Q: The target is bis(5'-nucleosyl)-tetraphosphatase (symmetrical) from Carnobacteriaceae.

Target sequence: MLNEQKRQSILEVLETQISKKRYEHVLRVEKKAIELATAYNVDVEKCQYAALLHDYAKEWSMEQYQVILNKYALDMTMLDYGSEILHGPVAAMIANEQFHIKDKDILDAIFYHTIGHDVMSDVAKVLFVADYIEDGRTFHGVVEARVLARQSLDSAIVYKLQQTIMFLAQKKVPIFPDTIKAYNTWISKF

Starting minibinder: GPVEEFIEIAELLLRLQKEASGLNIFDADEDDDPEHQELGKQVVKALEYMREKRRQGKLSLTPEELAAMRDLAARAAAAVRRAAEERRRQQ

A: None of these binders has been made or assayed, so every structure and every effect on binding is a prediction.

Q: The first mutant combines K41H, E48K and R51M in the binder's second helix. K41 grazes target T138, E48 contacts target V143 and pairs with R146, and R51 contacts target V147 and pairs with E144. What happens?

A: It is expected to reduce affinity greatly, and no reliable bound structure emerges. Lost salt bridges and a lysine facing target R146 are plausible causes, though the changes cannot be separated.

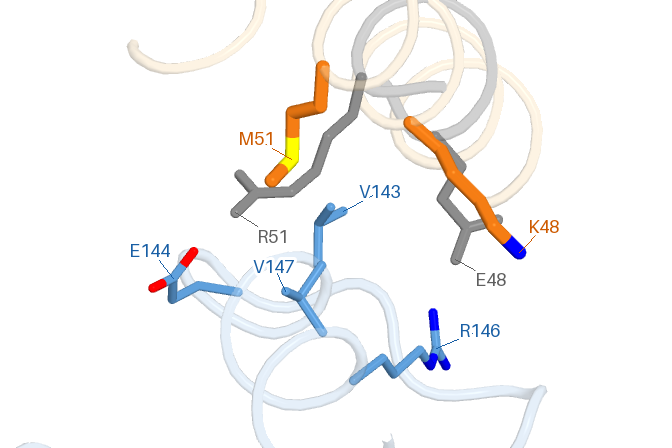
R51M and E48K near target V143, E144, R146 and V147, with old side chains gray, new ones orange and target residues blue. Here and below, any dashes link polar atoms that lie close in one sampled model; the text counts only contacts that most of the models share.

Q: What about D29L with E48H? In the binder's loop, D29 forms salt bridges with target R22 and R137, as E48 does with target R146.

A: The calculation strongly disfavors the pair and cannot place the binder with confidence. Both changes remove acids facing target arginines, which suggests that charge pairing matters.

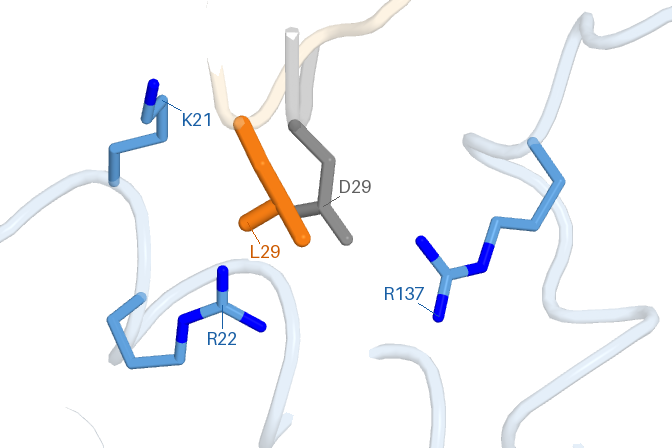
D29L laid onto the earlier design's pose, beside target K21, R22 and R137.

Q: And R51V alone, replacing the arginine that meets target E144 and V147?

A: It is far superior by the score and becomes the best design so far. V51 gives up the salt bridge but still rests on target V147. Binder L47 now reaches target V143, while D27 loses a backbone hydrogen bond to target T138. A compact nonpolar residue may let the helix settle against these valines.

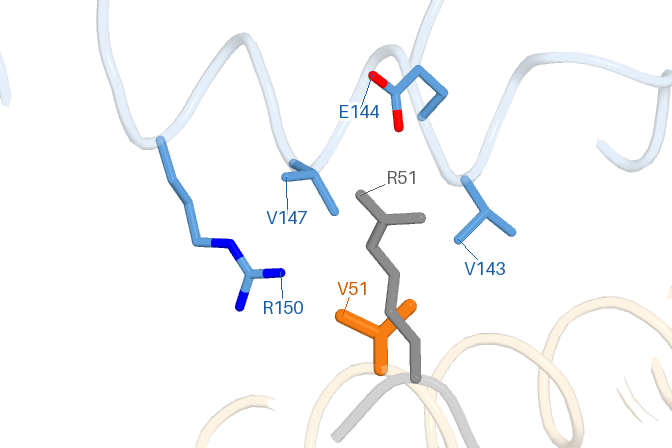
R51V with target V143, E144, V147 and R150.

Q: Building on that, how do S21T, D27S and K41L fare? S21, in the first helix, hydrogen-bonds to the backbone of target H140, D27 now lacks a steady partner, and K41 brushes target T138.

A: They are expected to enhance affinity, and all are kept. T21 retains the hydrogen bond and lies against target F139 and H140, L41 covers target G136 and T138, and S27 skims T138. Binder F26 also meets T138, and Q37 bonds to the backbone of target G136. Closer packing around this target loop probably helps, but no single change can take the credit.

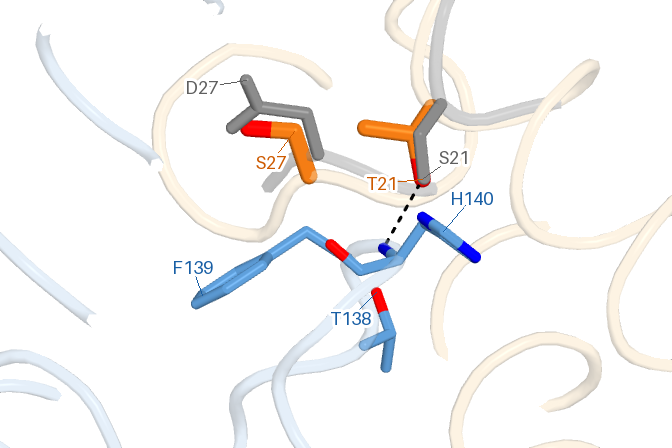
S21T and D27S with target T138, F139 and H140.

Q: Next come L14N, G40I and V44I. L14 lightly touches target H140, while in the second helix G40 grazes target T138 and V44 rests on it.

A: This mutant is far inferior by the score. N14 hydrogen-bonds to target H140, both isoleucines contact T138, and I44 reaches target V142 and V143. However, binder Q17 loses its packing with target F139, and the recent F26 and Q37 contacts vanish. The added bulk may crowd the target loop.

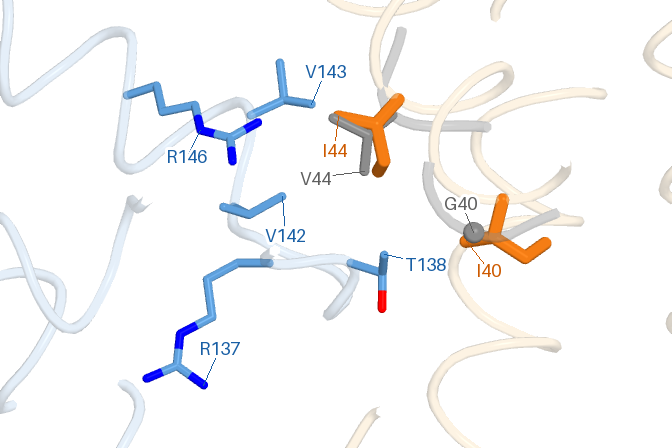
V44I and G40I with target R137, T138, V142, V143 and R146.

Q: What of V44S and L47R, where the old side chains sit against target T138 and V143, respectively?

A: They are expected to reduce affinity sharply. There is no dependable pose to inspect, but a small polar residue and a long charged one probably suit this largely nonpolar contact poorly.

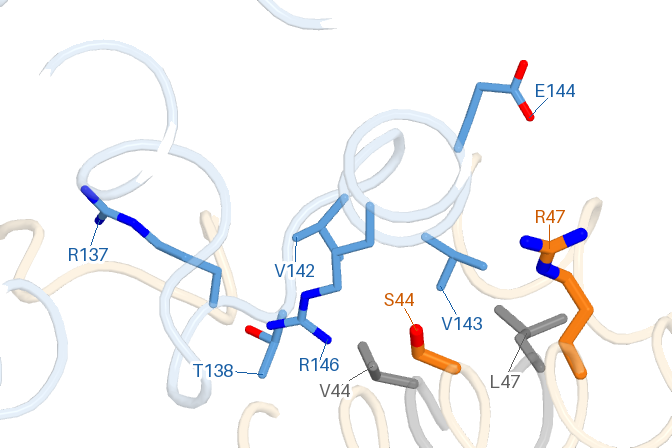
V44S and L47R laid onto the earlier design's pose, near target T138, V142, V143 and R146.

Q: How about Q17R with Q37N? Q17, in the first helix, bonds to the backbone of target T138 and lies against F139 and H140. Q37 bonds to the backbone of target G136.

A: The calculation strongly disfavors them. R17 shifts to target H140 and V143, N37 loses its hydrogen bond, and binder D29 parts from target R22. The glutamines may have the reach needed to hold the target backbone in register.

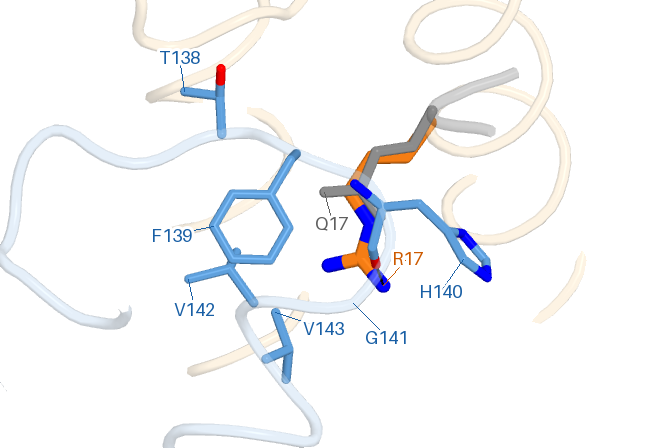
Q17R beside target residues T138 through V143.

Q: L12R and G22E alter first-helix positions with no steady target contact. What is the result?

A: The pair is favored by the calculation and joins the best design so far. Neither new residue engages the target, so direct contacts do not explain the gain. Elsewhere, binder S27 gains hydrogen bonds with target T138 and T21 loses its packing with target H140, so the effect may be indirect.

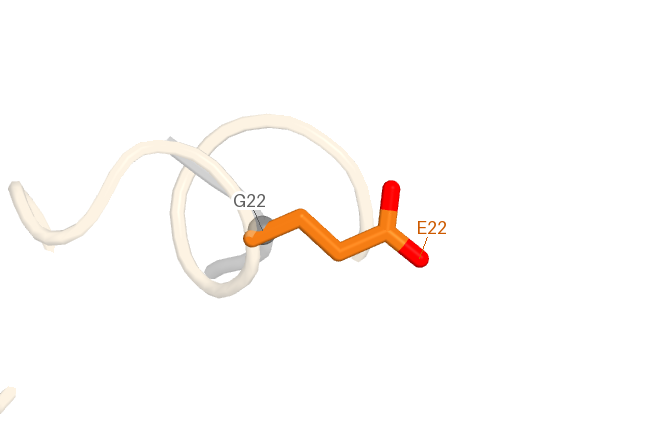
G22E, with no target residue close enough to be drawn.

Q: What does Q17N do alone? Here Q17 bonds to the backbone of target T138 and F139 and lies against F139 and H140.

A: It is expected to reduce affinity greatly. N17 keeps target T138 and H140 but loses F139, and binder S27 loses its bonds to T138. The same amide sits on a chain one carbon shorter, so reach appears important.

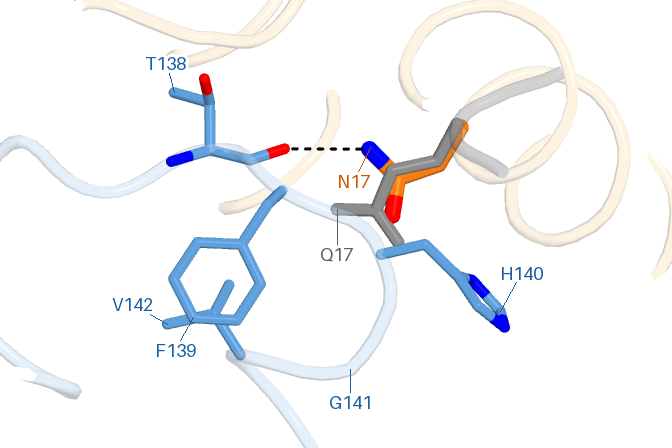
Q17N beside target residues T138 through V142.

Q: And Q17E, K18Q and L41I? Q17 holds that same stretch, K18 leans on target H140, and L41 covers target G136 and T138.

A: The combination is far inferior by the score. All three positions keep their packing partners, but E17 bonds to target H140 instead of the loop backbone, and binder S27 loses bonds to target T138. Glutamate lacks glutamine's hydrogen-bond donor, which may explain part of the loss.

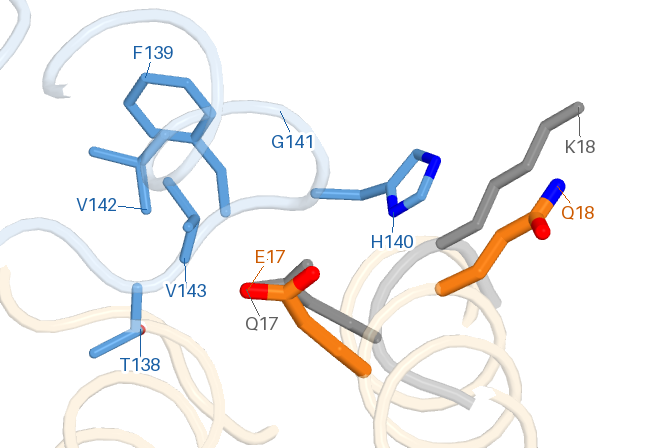
Q17E and K18Q beside target residues T138 through V143.

Q: What about L14Y with D31E? L14 grazes target H140, and the backbone of D31, in the binder's loop, bonds to target K21.

A: This mutant is disfavored by the calculation. Y14 only brushes target H140 and V143, E31 loses the bond to target K21, and binder S27 loses its bonds to target T138. The binder's loop seems to shift, with little compensation from the tyrosine.

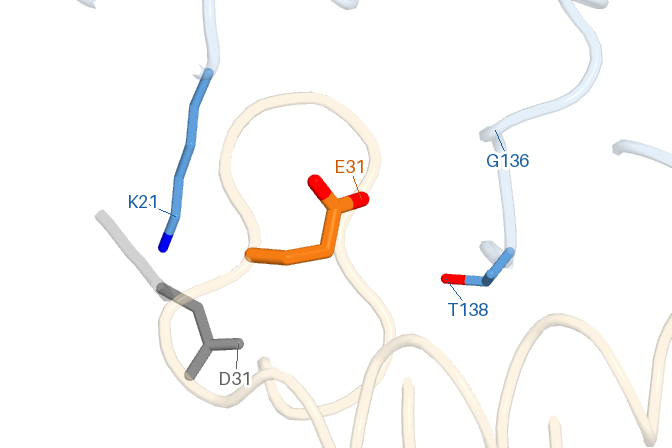
D31E with target K21, G136 and T138.

Q: Next are L14E, Q17R and D29N. L14 skims target H140 and Q17 holds the adjoining backbone. D29 now bonds to target K21 and pairs with R22 and K58, close to the like-charged E84.

A: Together they are expected to reduce affinity greatly. E14 gains a bond to target H140, but R17 lacks the bond to T138 and N29 has no steady partner. Losing the glutamine and the loop's acid likely outweighs the new contact.

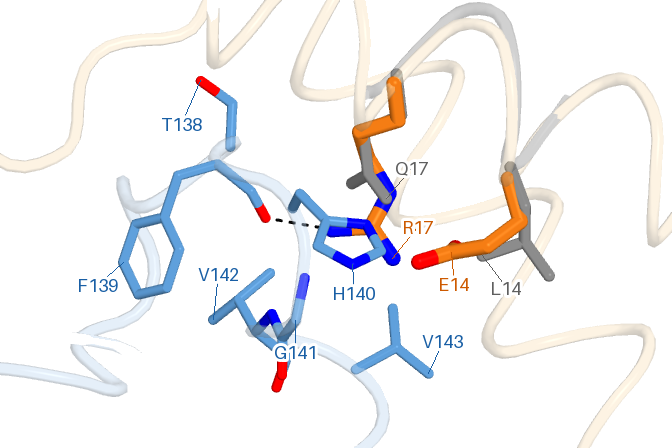
Q17R and L14E beside target residues T138 through V143.

Q: How do L14Y, F26W and L47Y fare? L14 is just in reach of target H140, F26 rests on target T138, and L47 on target V143.

A: They are strongly disfavored by the calculation, which leaves the bound arrangement uncertain. The larger rings may not fit, though none can be blamed individually.

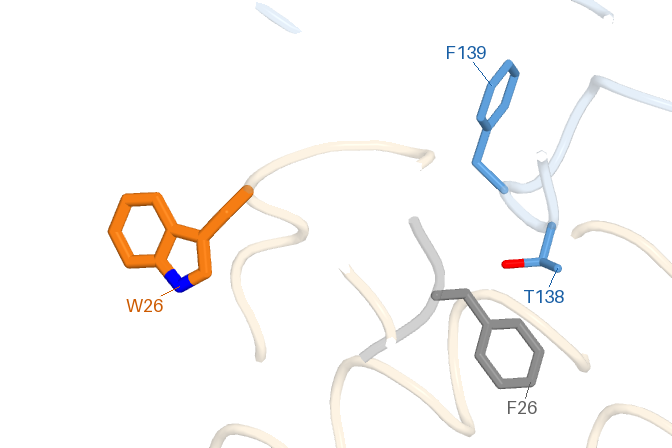
F26W laid onto the earlier design's pose, beside target T138 and F139.

Q: And D29K alone, reversing the charge that pairs with target R22 and K58?

A: It is inferior by the score. K29 makes a backbone bond to target R22 and lies against E84 and F167, but the salt bridges are gone, as are the bonds from binder S27 to target T138. The new contacts probably compensate only in part.

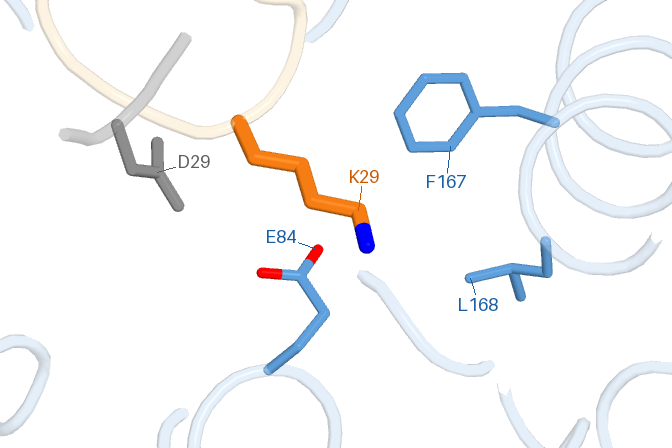
D29K with the old binder laid onto the new pose, near target E84, F167 and L168.

Q: What does L47I do to the contact with target V143?

A: Predicted affinity is essentially unchanged, and L47 stays. Isoleucine meets the same valine, suggesting that either aliphatic shape fits.

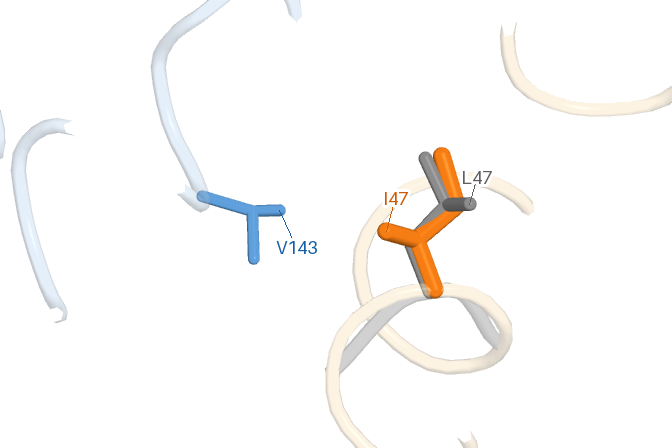
L47I beside target V143.

Q: What about Q17V with L41Q? Q17 bonds to the backbone of target T138 and F139, and L41 covers target G136 and T138.

A: The mutant is far inferior by the score. Q41 keeps leucine's partners, but V17 only rests on target H140. Its side chain cannot hydrogen-bond, a likely cause, although L41Q may contribute.

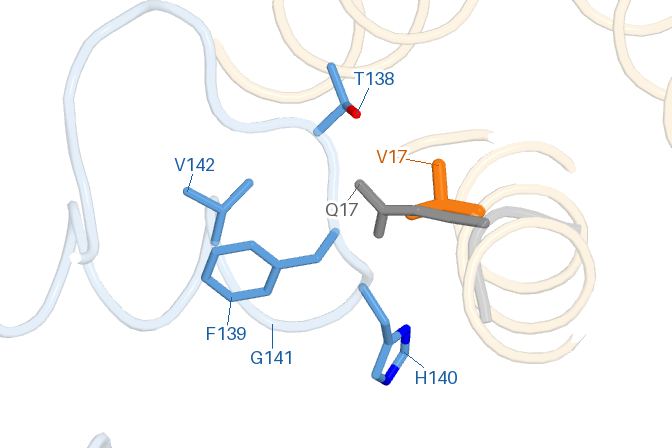
Q17V beside target residues T138 through V142.

Q: Which design is best overall?

A: The one carrying L12R, S21T, G22E, D27S, K41L and R51V. It is far superior to the start by the score, and its interface is confidently predicted.

Final sequence: GPVEEFIEIAERLLRLQKEATELNIFSADEDDDPEHQELGLQVVKALEYMVEKRRQGKLSLTPEELAAMRDLAARAAAAVRRAAEERRRQQ

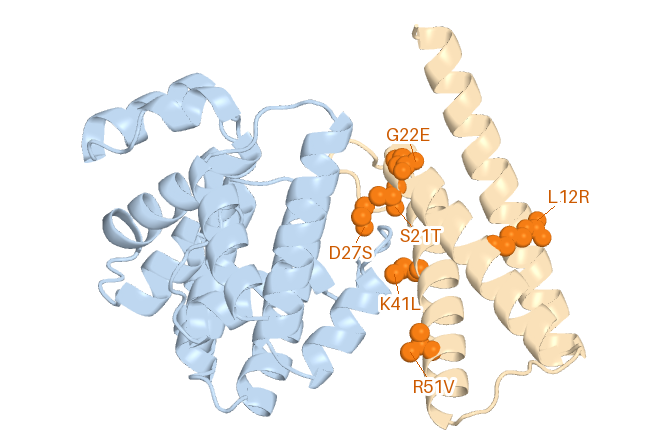
The whole final complex, with the target pale blue, the binder pale orange and side chains that differ from the start as orange spheres.

Q: What does this target want from a binder?

A: The predictions favor a close fit around the target loop from G136 to H140. On the binder, that means glutamine at 17, with T21, S27 and Q37 also hydrogen-bonding to the target backbone, and K18, F26, L41 and V44 supplying packing. Against target V143 and V147, they favor leucine or isoleucine at binder position 47 and valine at 51. They also favor acids at 29, facing target R22 and K58, and probably at 48, facing target R146.

The calculation disfavors shortening Q17 or reversing the charge of D29. On the less direct evidence of combined changes, it also disfavors other replacements for Q17, loss of the acid at 48, polar residues at 44 and 47, and extra bulk around target T138.